# A nanobody against YbaQ, change by change

The target was YbaQ, a helix-turn-helix transcriptional regulator from *Sulfurospirillum diekertiae*.

Target sequence, possibly a single domain: MKMMHREPTHPGVFLEEDYFKPLGLTHEEAAKLLGIDISMLEALLQKELRVSQELAMRLERVFKTEWEFWVNAQRAYDVWRQNQINTNTKV

Starting nanobody, numbered sequentially rather than by an antibody scheme: QVQLVESGGGVVQPGRSLRLSCAASGSLSNILLMGWYRQAPGKQRELVASIRYDGSYTNYADSVKGRFTISRDNSKNTMYLQMNSLKPEDTAVYYCYALKIIENPLGLLGLEDYWGQGTQVTVSS

The site on the target combined three stretches: a helix end and loop from Lys21 to Leu25, a helical face bearing Glu29, Lys32 and Leu33, and another helix end from Arg61 to Lys64. All three of the nanobody's binding loops, the CDRs, reached it.

Every structure and every shift in binding here was computed from predicted interfaces, not measured. Each round changed the running best and was compared with it.

## Round 1: Leu109→Tyr

We began in CDR3, where Leu109 lay against target Leu33 and made a backbone hydrogen bond to target Arg61. Tyrosine performed about equally in silico, so the starting design stayed. Both contacts survived, and the ring added no new partner.

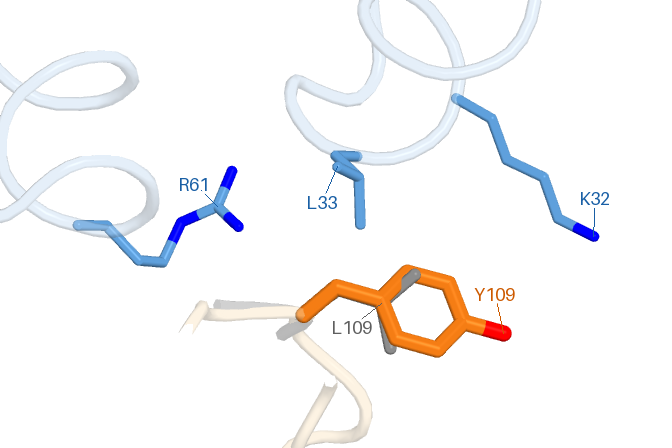
Leu109→Tyr near target Lys32, Leu33 and Arg61, with the old side chain gray, the new one orange and target residues blue. Only one of the repeated predictions is pictured each time, with dashes for its possible hydrogen bonds; the description keeps to bonds found in a majority of the models.

## Round 2: Tyr57→Ser

In CDR2, Tyr57 covered target Leu23 and Gly24 and hydrogen-bonded to the backbone of target Lys21. Serine was predicted to destabilize the complex and was dropped. The variant could not be placed reliably; serine was probably too small to cover that surface.

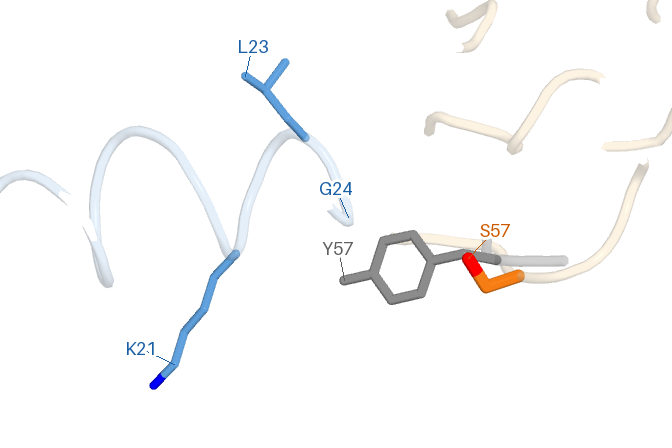
Tyr57→Ser beside target Lys21, Leu23 and Gly24.

## Round 3: Leu109→Glu + Glu112→Asp

Within CDR3, Leu109 touched target Leu33 and Arg61, while Glu112 had no consistent partner. The pair underperformed in silico and was set aside. Its binding mode was uncertain. A charge against the target's leucine may have been costly, though neither change was tested alone.

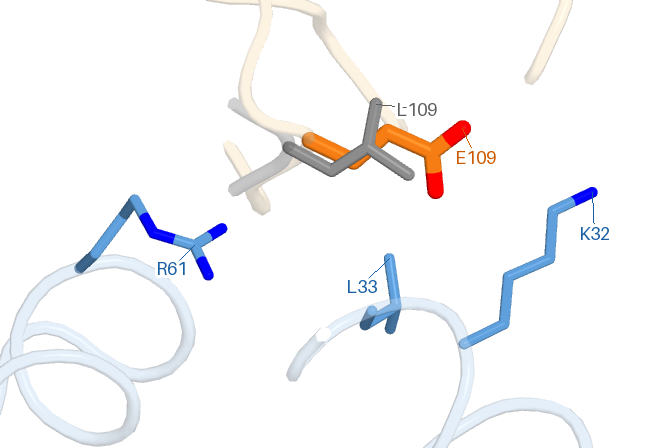
Leu109→Glu near target Lys32, Leu33 and Arg61.

## Round 4: Leu109→Phe + Gly110→Ser

Next to Leu109 and its contacts with target Leu33 and Arg61, Gly110 only grazed target Arg61 and Val62. Together, these changes were predicted to stabilize the complex, giving a new running best.

Phe109 kept both contacts and Ser110 settled against target Arg61, although the binder's Leu111 lost touch with target Leu33. The ring may have covered more surface, or serine may have stiffened the loop.

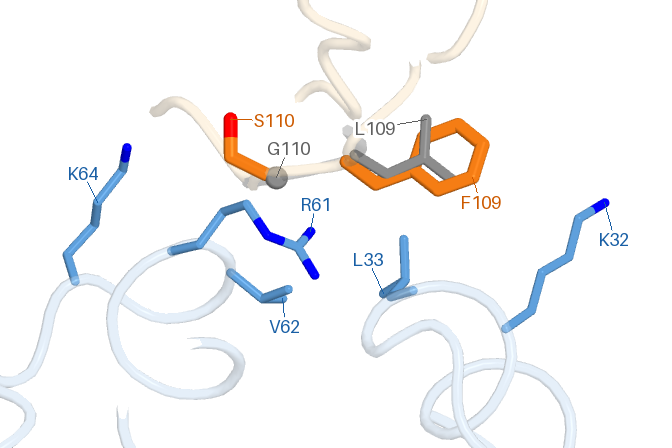
Leu109→Phe + Gly110→Ser with target Lys32, Leu33, Arg61, Val62 and Lys64.

## Round 5: Tyr57→Phe

This change removed only the hydroxyl from Tyr57, which touched target Lys21, Leu23 and Gly24. It outperformed the running best in silico and was carried forward. The hydrogen bond to Lys21 disappeared, but the ring now rested on target Pro22 as well as Leu23 and Gly24. Nonpolar coverage apparently mattered more than that bond.

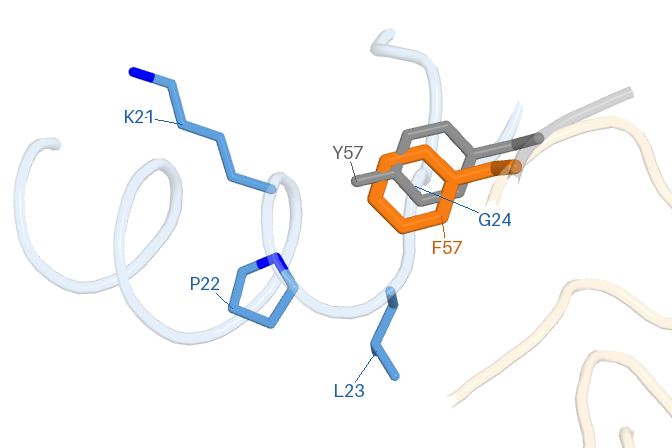
Tyr57→Phe with target Lys21, Pro22, Leu23 and Gly24.

## Round 6: Phe57→Ser + Ser110→Gly

Phe57 spanned target Pro22 to Gly24, and Ser110 leaned on target Arg61. Shrinking both was predicted to destabilize the complex greatly, and the pair was discarded. No dependable placement emerged. Losing the ring probably contributed, given round 2.

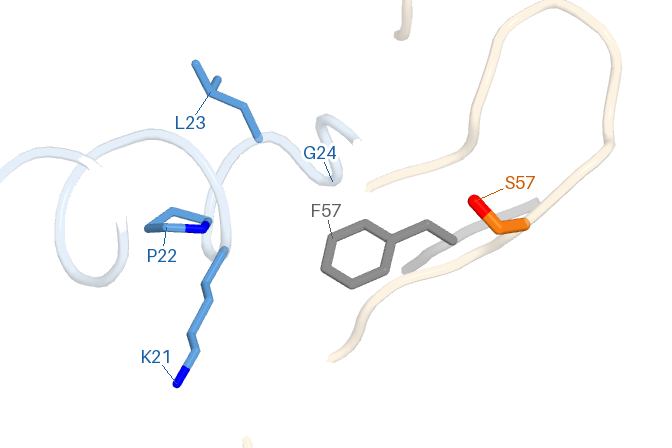
Phe57→Ser with target Lys21, Pro22, Leu23 and Gly24.

## Round 7: Leu108→Val + Ser110→Gly

Both CDR3 residues lay against target Arg61. This variant underperformed badly in silico, leaving the running best in place. Its contacts were unresolved, but trimming two side chains plausibly left too little to meet the arginine.

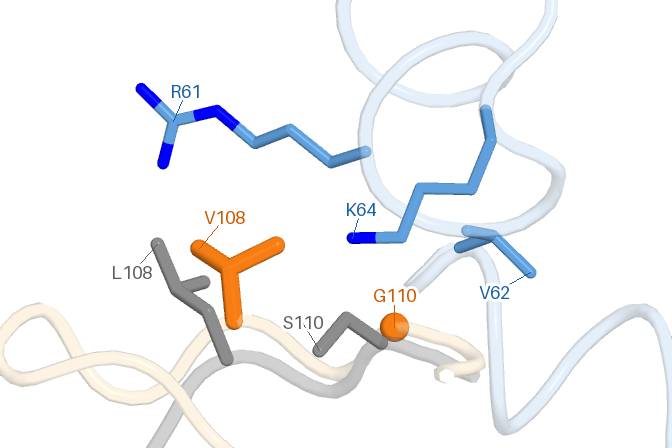
Leu108→Val + Ser110→Gly near target Arg61, Val62 and Lys64.

## Round 8: Phe57→Val + Ser110→Gly

Here valine replaced the ring over target Pro22 to Gly24, and glycine replaced the serine at target Arg61. The predicted destabilization was large, and neither was kept. The model found no convincing arrangement. Valine is nonpolar but may lack the reach, although the glycine could also explain the loss.

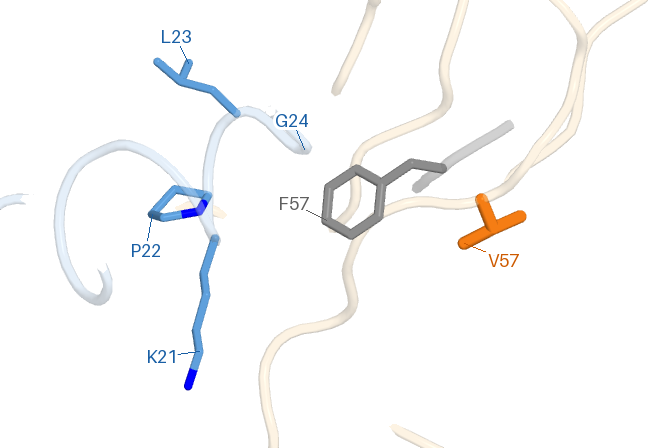
Phe57→Val with target Lys21, Pro22, Leu23 and Gly24.

## Round 9: Arg52→His + Leu108→Val

Arg52 in CDR2 formed a salt bridge with target Glu29 and a hydrogen bond to target Gly24's backbone; Leu108 touched target Arg61. The combination severely underperformed in silico and was dropped. Its position on the target was uncertain. Histidine, shorter and mostly neutral, probably could not replace arginine's bonds, but valine may have shared the blame.

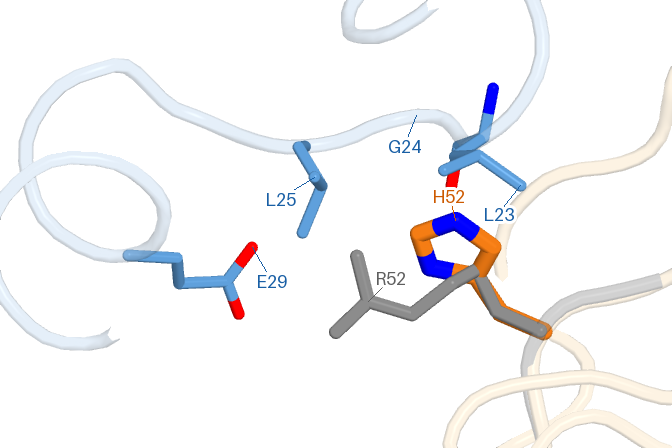
Arg52→His, laid onto the earlier design's pose, with target Leu23, Gly24, Leu25 and Glu29.

## Round 10: Ile101→Leu + Phe109→Leu

These CDR3 residues both met target Leu33, and Phe109 by now also touched target Lys32 while keeping its backbone bond to Arg61. Two leucines were predicted to destabilize the complex sharply and were rejected. No trustworthy geometry emerged. Both were still nonpolar, so shape probably mattered here.

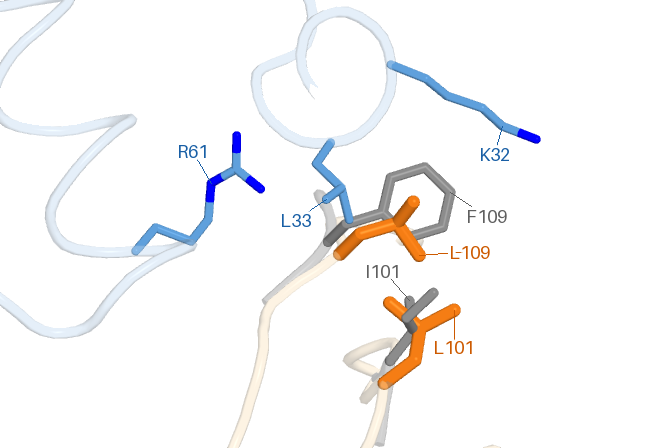
Ile101→Leu + Phe109→Leu with target Lys32, Leu33 and Arg61.

## Round 11: Met34→Leu + Leu108→Asp

Met34 in CDR1 had no lasting target contact, whereas Leu108 rested against target Arg61. This pair outperformed in silico and became the running best.

Leu34 stayed off the interface, and Asp108 still met Arg61. A negative charge beside arginine could be favorable, but no salt bridge appeared, and Leu34 might have helped from within the nanobody. The contacts did not settle the cause.

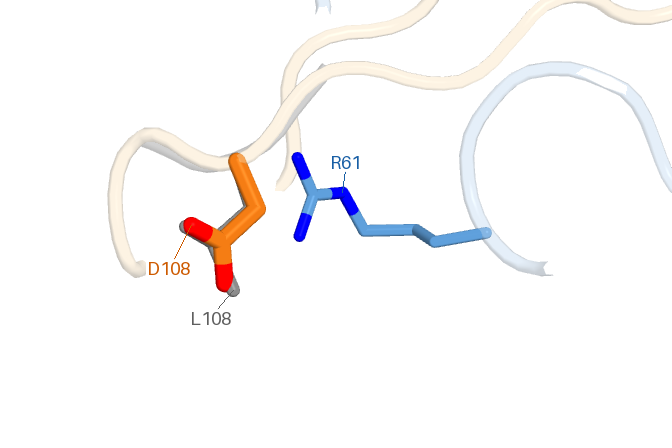
Leu108→Asp beside target Arg61.

## Round 12: Asp108→Val + Phe109→Tyr

Asp108 touched target Arg61; Phe109 bonded to that residue through the backbone and lay across target Lys32 and Leu33. A large destabilization was predicted, so the running best stood. Both new side chains kept their packing partners, but the backbone hydrogen bond vanished. That loss, or removing the charge beside the arginine, may explain the result.

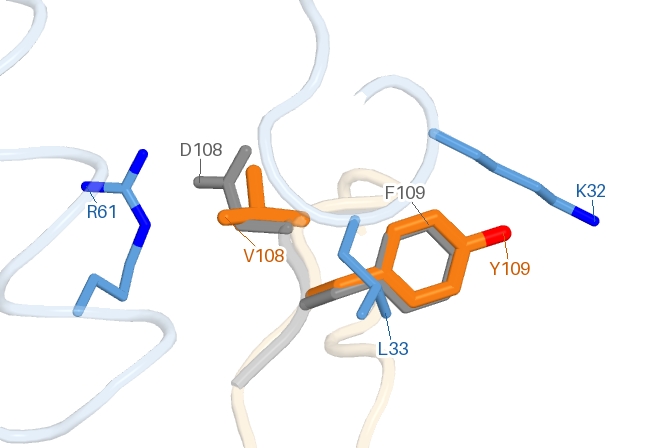
Asp108→Val + Phe109→Tyr with target Lys32, Leu33 and Arg61.

## Round 13: Leu32→Gly

In CDR1, Leu32 nestled against target Leu25. Glycine underperformed by a wide margin in silico and was discarded. The variant had no well-defined placement. As a lone change, it implicated this leucine directly, probably through lost hydrophobic contact or a looser loop.

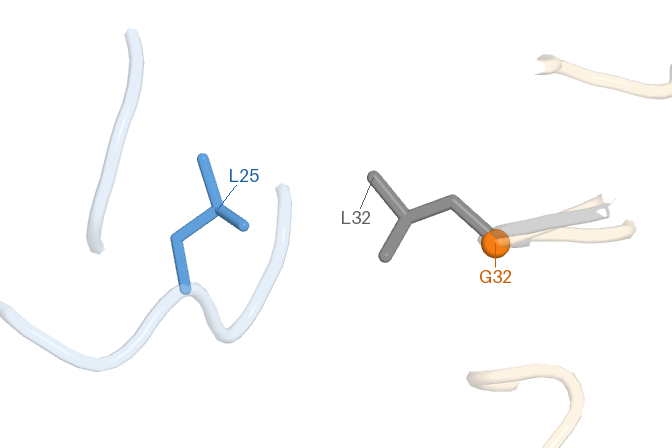
Leu32→Gly, laid onto the earlier design's pose, beside target Leu25.

## Round 14: Phe57→Val + Ser110→Arg

Phe57 covered target Pro22 to Gly24, and Ser110 adjoined target Arg61. Their replacements were predicted to destabilize the complex strongly and were not kept.

Val57 only brushed target Gly24. Arg110 still met target Arg61, putting like charges together, and a salt bridge the running best had between binder Glu112 and target Lys64 was lost. Any of these could have contributed.

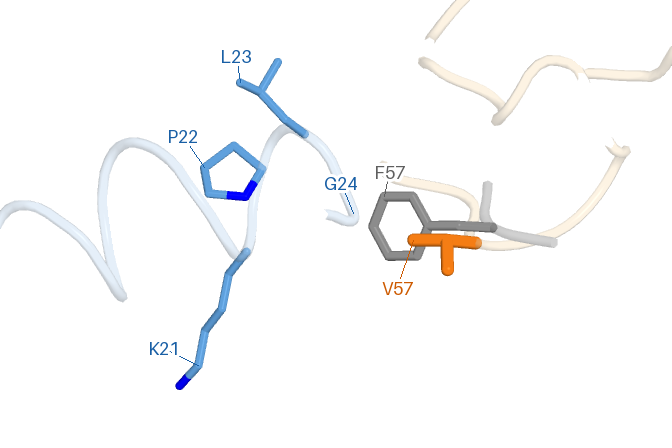
Phe57→Val with target Lys21, Pro22, Leu23 and Gly24.

## Round 15: Ser50→His

Ser50 in CDR2 made only glancing contact with target Pro22. Histidine left predicted stability essentially unchanged and was not adopted. It gained a hydrogen bond to that proline's backbone, perhaps offset by the cost of shedding water.

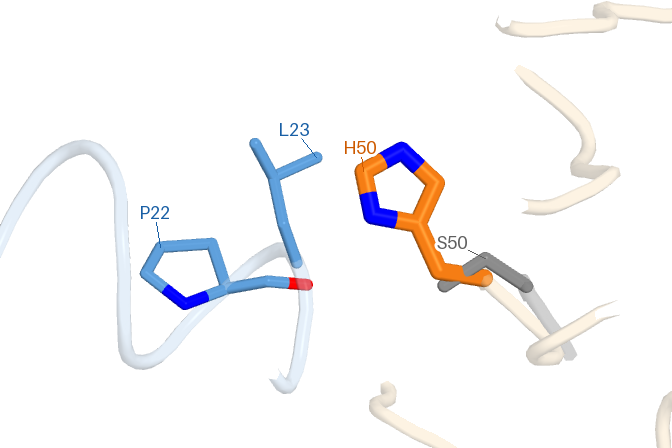
Ser50→His near target Pro22 and Leu23.

## Round 16: Phe57→Asp + Leu99→Trp

Phe57 and CDR3's Leu99 converged on target Leu23, with the ring also covering Pro22 and Gly24. In silico, the pair underperformed heavily and was dropped. It could not be positioned with confidence. Aspartate probably suited this nonpolar patch poorly, and tryptophan may have crowded it.

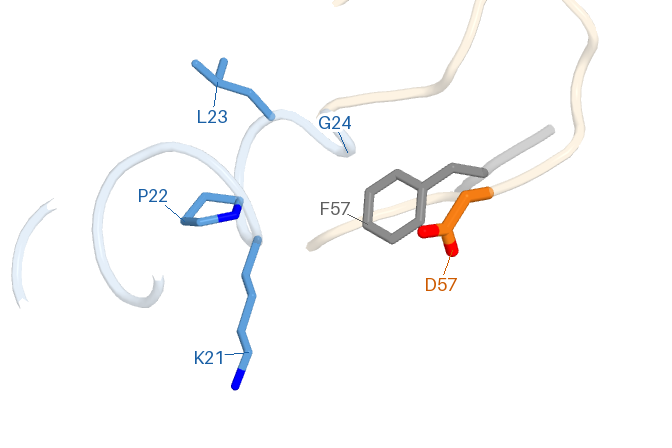
Phe57→Asp with target Lys21, Pro22, Leu23 and Gly24.

## Round 17: Leu33→Ile + Glu112→Gln

The binder's Leu33, in CDR1, touched target Leu23, while Glu112 formed its salt bridge with target Lys64. These changes were predicted to destabilize the complex and were set aside. Ile33 kept its contact, but neutral Gln112 scarcely reached the lysine. The missing bridge was the likelier cause, though it was not isolated.

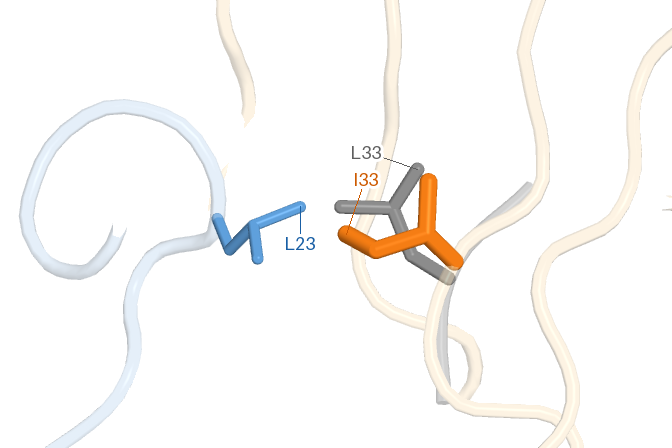
Binder Leu33→Ile beside target Leu23.

## The overall best design

The round 11 design finished on top, carrying Met34→Leu + Tyr57→Phe + Leu108→Asp + Leu109→Phe + Gly110→Ser. It far outperformed the start in silico, although confidence in its predicted interface was only moderate.

Final sequence: QVQLVESGGGVVQPGRSLRLSCAASGSLSNILLLGWYRQAPGKQRELVASIRYDGSFTNYADSVKGRFTISRDNSKNTMYLQMNSLKPEDTAVYYCYALKIIENPLGDFSLEDYWGQGTQVTVSS

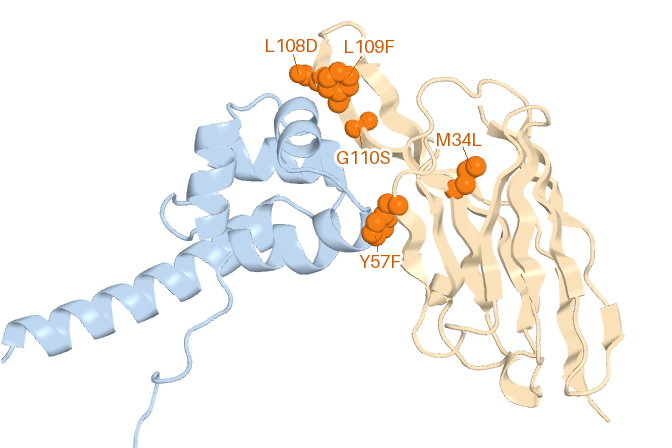
The whole final complex, with the target pale blue, the binder pale orange and side chains that differ from the start as orange spheres.

## What this target wants from a binder

Around target Pro22 to Leu25, the predictions favored nonpolar cover: phenylalanine at binder position 57 and leucines at 32, 33 and 99. Single changes supported 57 and 32 most directly. Alongside, the binder's long, positive Arg52 linked target Gly24 and Glu29.

Across the site, they favored binder Ile101 and Phe109 over target Leu33, Asp108 and Ser110 against target Arg61, and an intact backbone bond from 109 to that arginine. Binder Leu111 lay on target Val62 and Phe63, with a backbone bond to Val62, and negative Glu112 paired with target Lys64.

The predictions argued against small side chains at binder 57 and glycine at 32. Less certainly, because these came in pairs, they disfavored histidine at 52, valine at 108, glutamate at 109, glycine or arginine at 110, and a neutral residue at 112.